Variants of a minibinder against the UPF0237 protein DMF67_07600

A tyrosine stood out among the strand residues that made up most of the binding site on DMF67_07600, a UPF0237 protein from Acidobacteriota. It shared this surface with phenylalanines, smaller nonpolar residues and several polar or charged side chains. Nothing here rests on measurement, and every structure and outcome was computed.

Target sequence: MEPVVGADGGARSRESPDTAAGHGEGRADRLIISVFGLDHPGIVAGVSQVLAEARCSIIDINQTVVSGKFAMVIVADISQARESAAALKDRFRGEGERLGVRVYAQREDLFNAMHRI

Starting binder, 71 residues: SVYLELASFLEDVFAAYLRNPSLKKLFRLALMVLRGAVERGEEIPEPEETEEQRERFRRFLERMMRTVDAN

Structure prediction before any mutation:
């Protein structure tokens, strides 16, 4: 007796409904890190090591070098972080000083600049 | 000064963005993070910079953001 199939294949991404009525479009469990400075080996490794030690994952990373100048932005998942966002920002500042680059960090959910200009 | 260094740096990255539009996300996110740091008075390392220099840099960031959003 093989009736119908697919009672619930489920493979469809069921677009979750949602919810969030869309004011802070960013996520509170994400940190945006930007890095600027003269390019040298070890910048990405140093910044990534801070994330790894804090148990953060990299969601997205974009970087370029222009005329020996390094620019990078990382979006990191801090949902499993062992440290607060404030503590992470302090660690990034210290790592920037060690690497000779400027590092800035901001939570993604505080990125409502387009609505606050 | 920190603001002059950052402005010069951002002009170079902006020129690269004009040649390679795939850098738009990088450039836009970088500008937004810097604008937030300036607005909160944090993450900017040189305390002896004057408020006038800070305000000029903030206006520079706003100009760059408008240009990115127009393209």

The binder met the target with two helices and a loop. Helix 1 lay against the target's Arg102, Phe36 and Lys69, helix 2 crossed the strands from Asp60 to the tyrosine, Tyr104, and the following loop reached Tyr104 and Lys89. Each design added one mutation to the running best, and only improvements were carried forward.

The first design carried L34M in helix 2, where the leucine rested against the target's Phe36 and Tyr104. This variant was predicted to lose affinity. Methionine kept Phe36 but let go of Tyr104, while binder Met32 gained a contact with target His115 and binder Phe9 lost one with Ala71. The branched leucine probably bridged the two rings better.

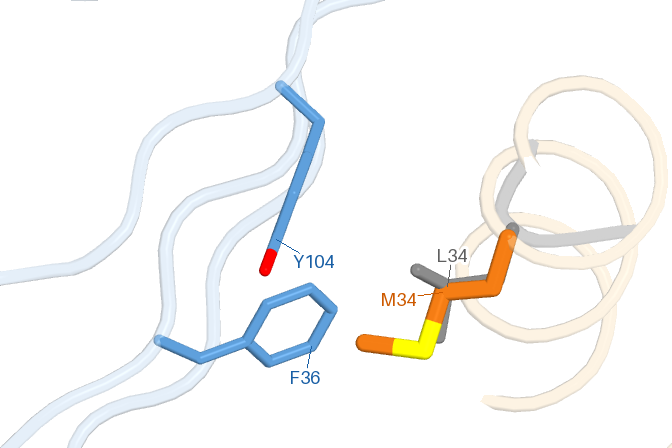
L34M beside target Phe36 and Tyr104, with the old binder laid onto the new pose, the old side chain gray, the new one orange and target residues blue. Each close-up shows one of several predicted models, with close polar atoms joined by dashes; the text counts only contacts that most of the models share.

R35L replaced a helix 2 arginine that lay against the target's Ile117. In silico, it left affinity about the same. The leucine only grazed target Phe111 and His115, suggesting that the arginine's contact had contributed little.

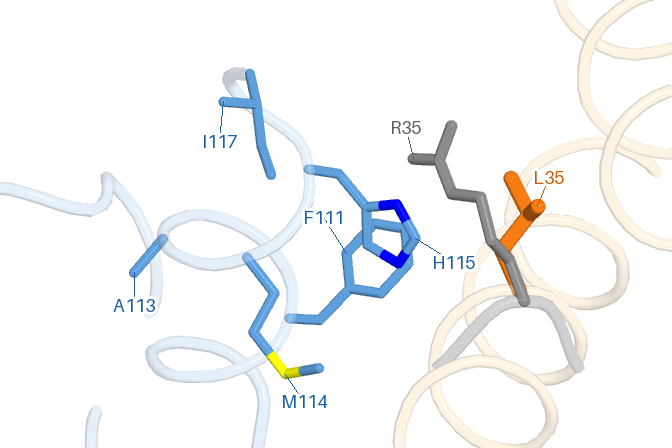
R35L with target Phe111, His115 and Ile117.

In the loop, E43Y replaced a glutamate that formed a salt bridge with the target's Lys89 and leaned on Tyr104. Predicted binding worsened. The tyrosine still touched Tyr104 but made no salt bridge. The lost charge may have mattered, or a large ring may have fitted poorly there.

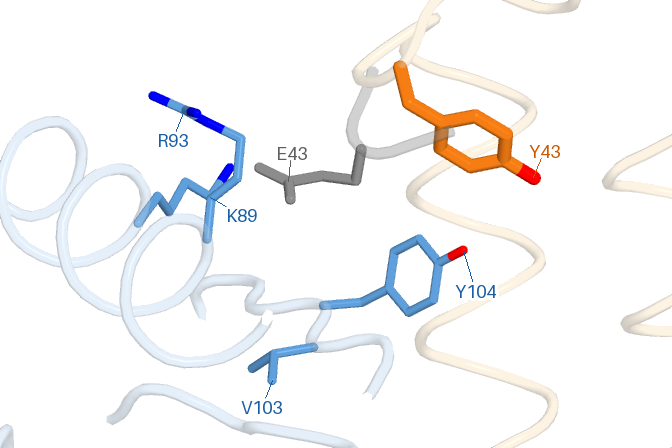
E43Y with target Lys89, Arg93, Val103 and Tyr104.

V33M lengthened a helix 2 valine nestled among the target's Ile32, Ser34, Tyr104 and Phe111. After this mutation, the binder was expected to bind more loosely. Methionine kept those neighbours and reached Ala105 and Gln106, and binder Met32 met target His115. The added contacts did not explain the loss, though the longer chain may have crowded a space that suited valine.

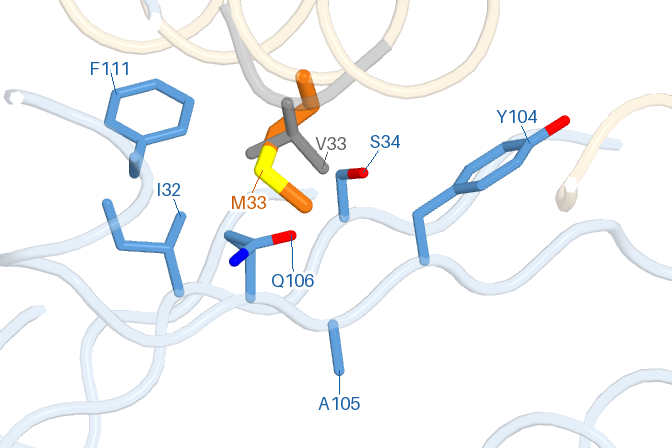
V33M among target Ile32, Ser34, Tyr104, Gln106 and Phe111.

F9D put aspartate in helix 1 where phenylalanine had touched the target's Phe36, Gly37, Lys69, Phe70 and Ala71. Applied to this binder, it yielded far looser predicted binding. The complex could not be modelled reliably. A likely cause was the cost of stripping water from a carboxylate on a largely nonpolar patch.

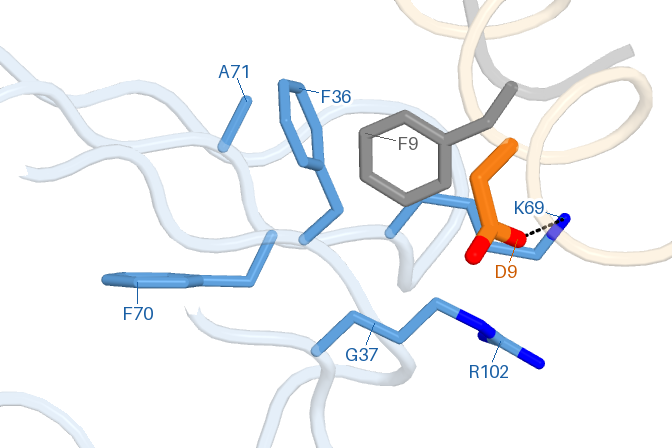
F9D with target Phe36, Gly37, Lys69, Phe70 and Ala71.

R35F exchanged the arginine next to target Ile117 for an aromatic residue. The change seemed to do nothing to computed binding. The ring found no lasting partner on the target, consistent with a position at the margin of the interface.

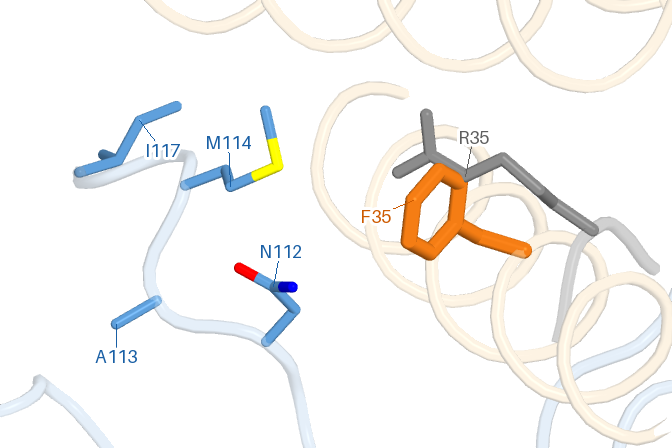
R35F with target Asn112, Ala113, Met114 and Ile117.

L23M altered a leucine early in helix 2 that touched the target's Thr64. The variant was predicted to keep its affinity. Methionine made the same contact, so either nonpolar side chain apparently sufficed.

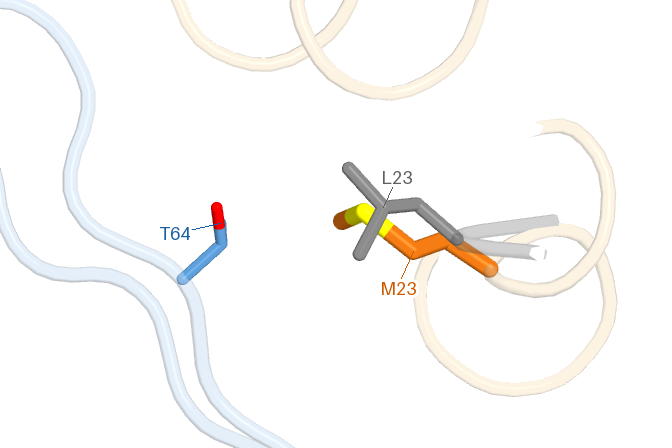
L23M beside target Thr64.

K25I removed the helix 2 lysine that paired with the target's Asp60. In silico, it lowered affinity. Isoleucine made no stable contact, although binder Leu26 and Met32 picked up target Val73 and His115, respectively. That packing probably failed to make up for the salt bridge.

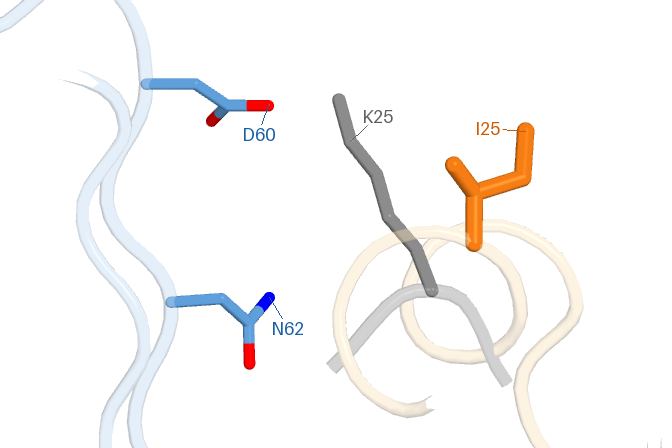
K25I with target Asp60 and Asn62.

L23H put a polar ring in place of the leucine on target Thr64. Predicted binding held. Histidine lay against target Asn62 and hydrogen-bonded to it. Binder Leu10 reached target Phe36, and binder Leu26 traded Gln63 for Asp60 and Val73, while the binder lost its Lys25 salt bridge and the contact of Phe9 with target Ala71. Gains and losses may have cancelled.

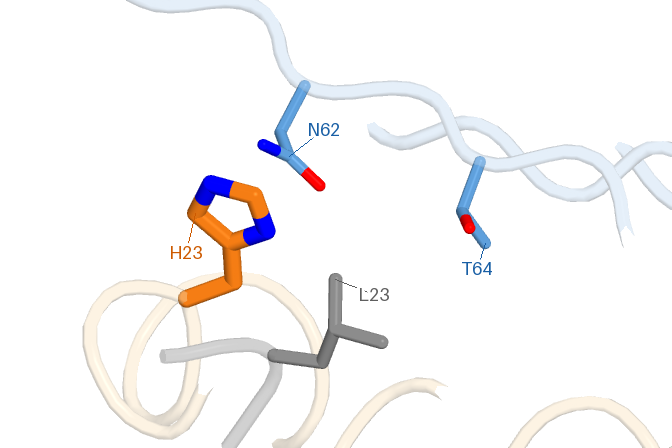
L23H with target Asn62 and Thr64.

E43W placed tryptophan in the loop, where glutamate had engaged the target's Lys89 and Tyr104. Afterwards, the binder was expected to bind more loosely. The indole touched Tyr104 and the salt bridge was gone. As with tyrosine, a bulky ring seemed a poor match for this spot.

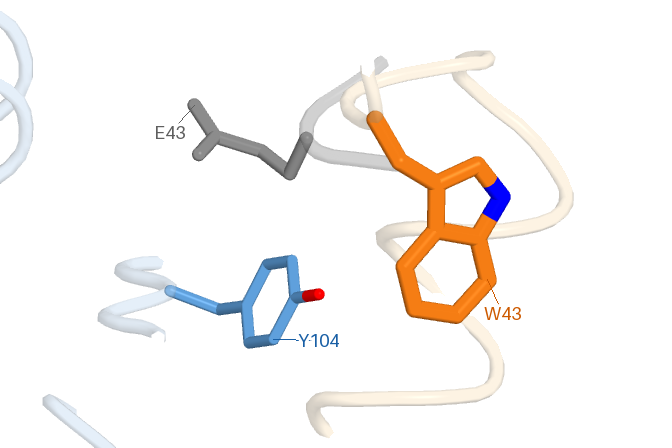
E43W beside target Tyr104, with the old binder laid onto the new pose.

G36P replaced a helix 2 glycine that only brushed the target's Gln106. It yielded a far looser binder in the prediction, with no trustworthy placement on the target. Proline lacks the backbone NH that a helix needs for hydrogen bonding, so it probably distorted the helix that carried much of the interface.

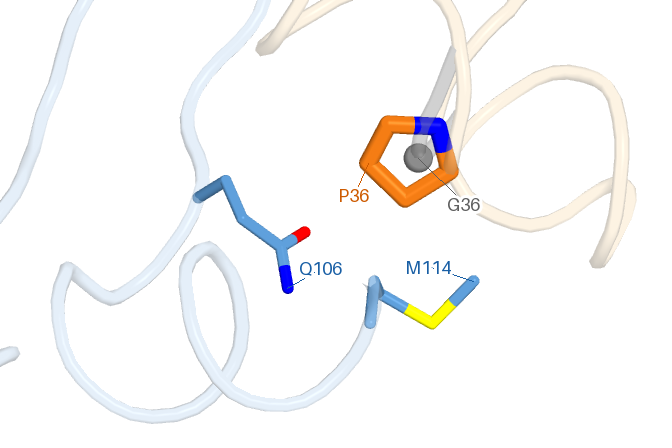
G36P with target Gln106 and Met114.

F9I put isoleucine in place of the helix 1 ring that spanned the target's Phe36, Gly37, Lys69, Phe70 and Ala71. The change seemed to help predicted binding greatly, and this design became the running best. Isoleucine kept only Phe36, Gly37 and Lys69. Around it, binder Leu6 reached target Phe36, Ser8 hydrogen-bonded to target Lys69 and Asp12 met target Val66, although binder Val33 lost touch with Tyr104. A smaller side chain that was still nonpolar may have let helix 1 settle closer.

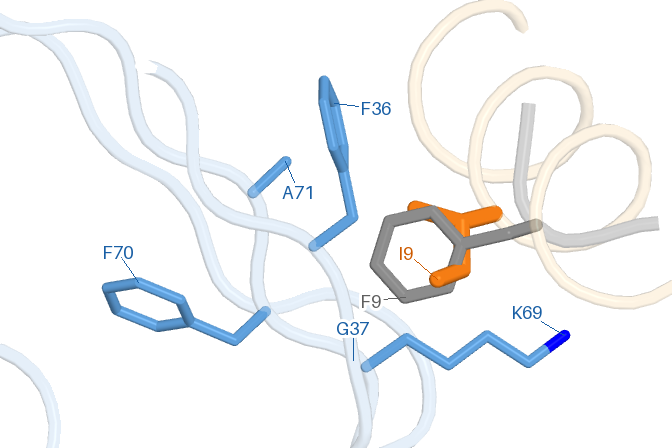
F9I with target Phe36, Gly37, Lys69, Phe70 and Ala71.

On that background, D12V replaced a helix 1 aspartate that touched the target's Val66 and Lys69 and formed a salt bridge with the latter. The variant kept its predicted affinity. Valine lay against both residues, so nonpolar contact apparently served as well as the charge pair.

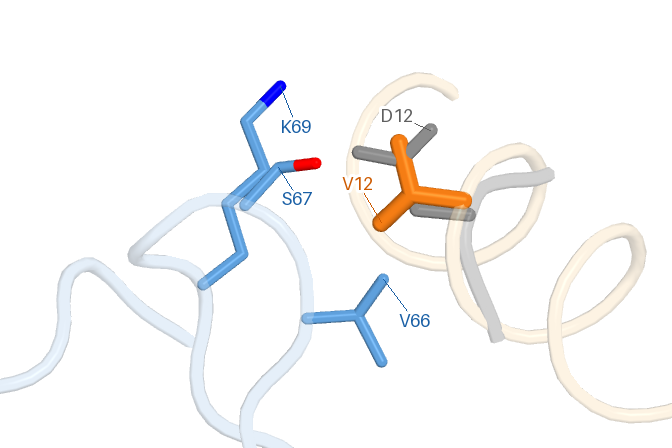
D12V with target Val66, Ser67 and Lys69.

E43W was then tried alongside F9I, in a binder whose Glu43 touched target Tyr104 but no longer paired with Lys89. In silico, it lowered affinity. Tryptophan also rested on Tyr104. With no salt bridge to lose, the result pointed to the ring's size or shape as the likelier problem.

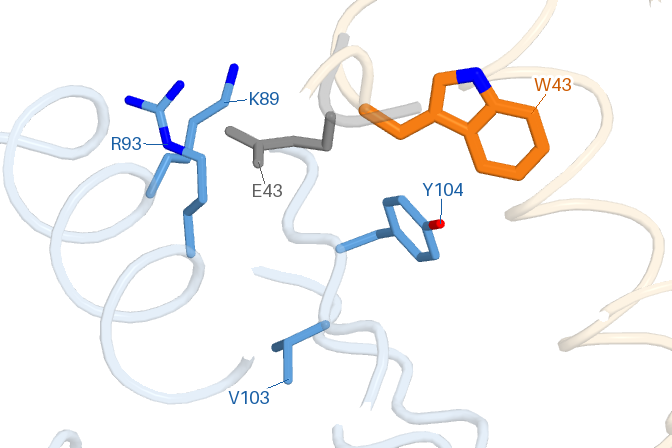
E43W with target Lys89, Arg93, Val103 and Tyr104.

E43I exchanged the same glutamate, lying on target Tyr104, for isoleucine. Predicted binding improved, and the mutation joined F9I in the running best. Isoleucine kept the Tyr104 contact. Elsewhere, binder Glu5 settled against target Arg102, Leu6 reached target Tyr104 and Arg28 hydrogen-bonded to target His115. A compact, branched side chain probably covered the tyrosine without the bulk of an aromatic ring.

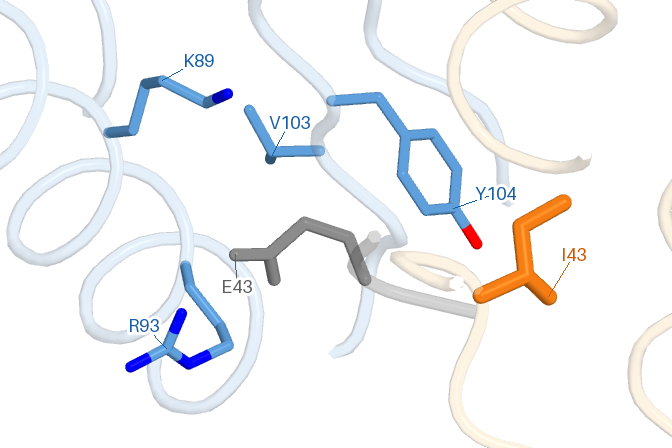
E43I with target Lys89, Arg93, Val103 and Tyr104.

K25R swapped the lysine paired with target Asp60 for arginine. After this mutation, the binder was expected to bind as before. Arginine preserved the salt bridge, and binder Val13 gained a contact with target Thr64. Taken with K25I, this suggested that positive charge mattered more than which residue supplied it.

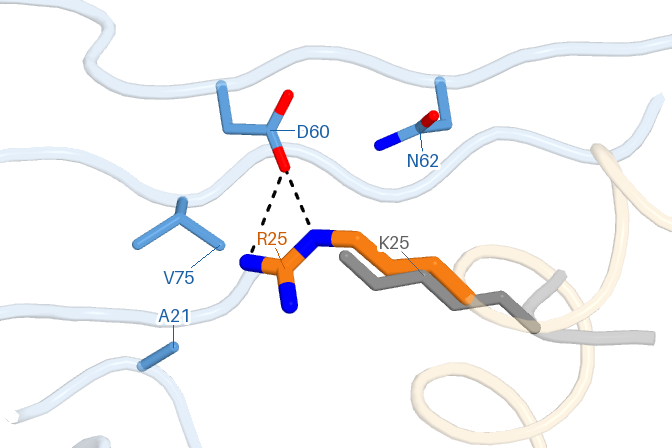
K25R with target Asp60, Asn62 and Val75.

E42Y replaced a loop glutamate that formed a salt bridge with the target's Lys89. It yielded a binder predicted to be about equivalent to the running best. Tyrosine hydrogen-bonded to Lys89 and lay against Gln106, perhaps making up for the charge pair. Binder Val33 gained a backbone hydrogen bond to target Gln106 but left Ile32, and the binder's Glu5 packing and Arg28 hydrogen bond disappeared.

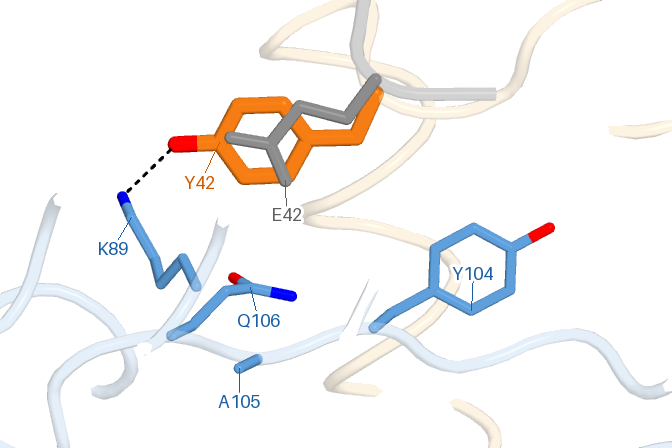
E42Y with target Lys89, Tyr104, Ala105 and Gln106.

R40N changed an arginine at the end of helix 2 that touched and hydrogen-bonded to the target's Gln106, close to Lys89. The change seemed to help computed binding and was added to the running best. Asparagine kept the hydrogen bond, and binder Glu42 and the Val33 backbone also bonded to Gln106, while binder Arg28 lost its bond to His115. The gain plausibly came from removing a positive charge near Lys89 and from the fuller bonding around Gln106.

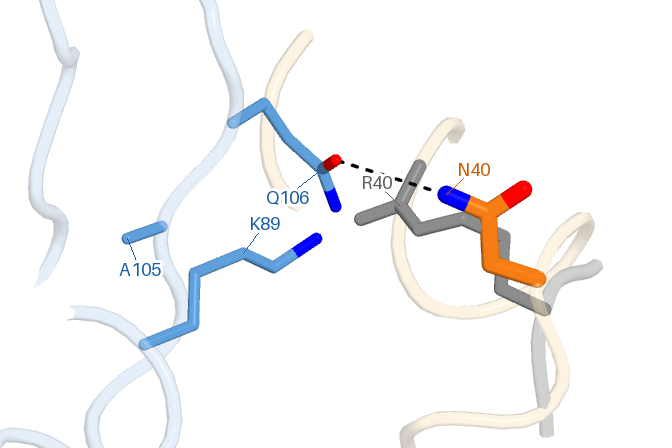
R40N with target Lys89, Ala105 and Gln106.

V2W enlarged a valine at the start of helix 1 that rested on the target's Arg102. The variant was predicted to lose affinity. Tryptophan still touched Arg102, but binder Glu5 no longer packed against it, so the large ring may have disturbed its neighbour's fit.

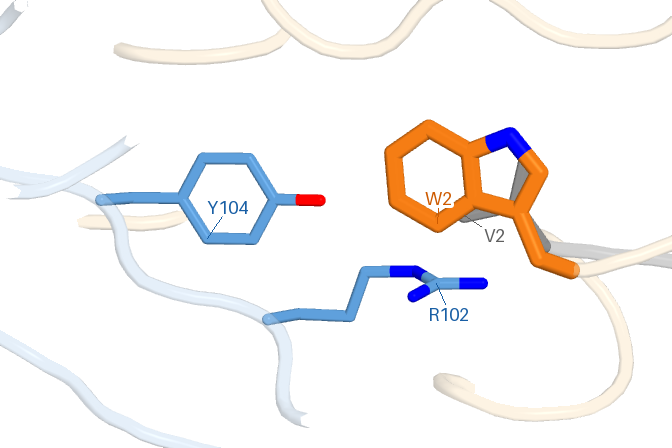
V2W with target Arg102 and Tyr104.

The best design overall was F9I/R40N/E43I. It was predicted to bind far better than the starting binder, and its interface was modelled with confidence.

Final sequence: SVYLELASILEDVFAAYLRNPSLKKLFRLALMVLRGAVENGEIIPEPEETEEQRERFRRFLERMMRTVDAN

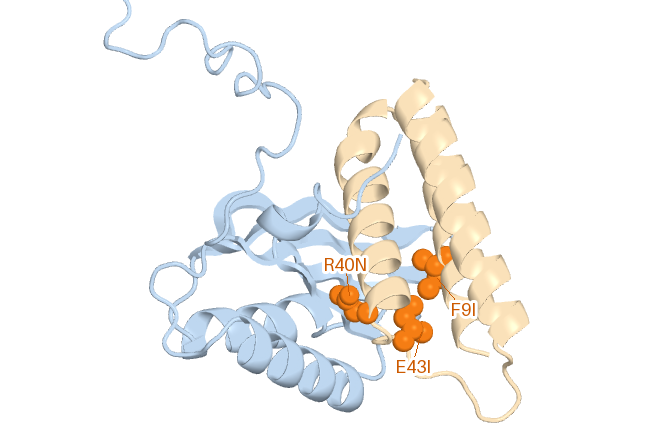
The final complex, with the target pale blue, the binder pale orange and the side chains of F9I/R40N/E43I as orange spheres.

For this target, the predictions favored compact, branched nonpolar side chains around Phe36 and Tyr104. In the binder, these were Ile9 on Phe36, which gave the largest gain, Leu34 across both rings, and Val33 and Ile43 beside Tyr104. Binder Leu6, Leu26 and Leu29 added packing but were never varied. Around this core, the predictions favored lysine or arginine at binder position 25 facing target Asp60, and a neutral hydrogen-bonding residue at position 40 facing target Gln106. Binder positions 12, 23, 35 and 42 tolerated the alternatives tried.

The predictions argued against a negative charge at binder position 9 and proline at 36 most strongly. They also disfavored large rings at positions 2, 9 and 43, methionine at 33 or 34, and arginine at 40 next to the target's Lys89. A side chain's fit appeared to matter more than how much of the target it touched.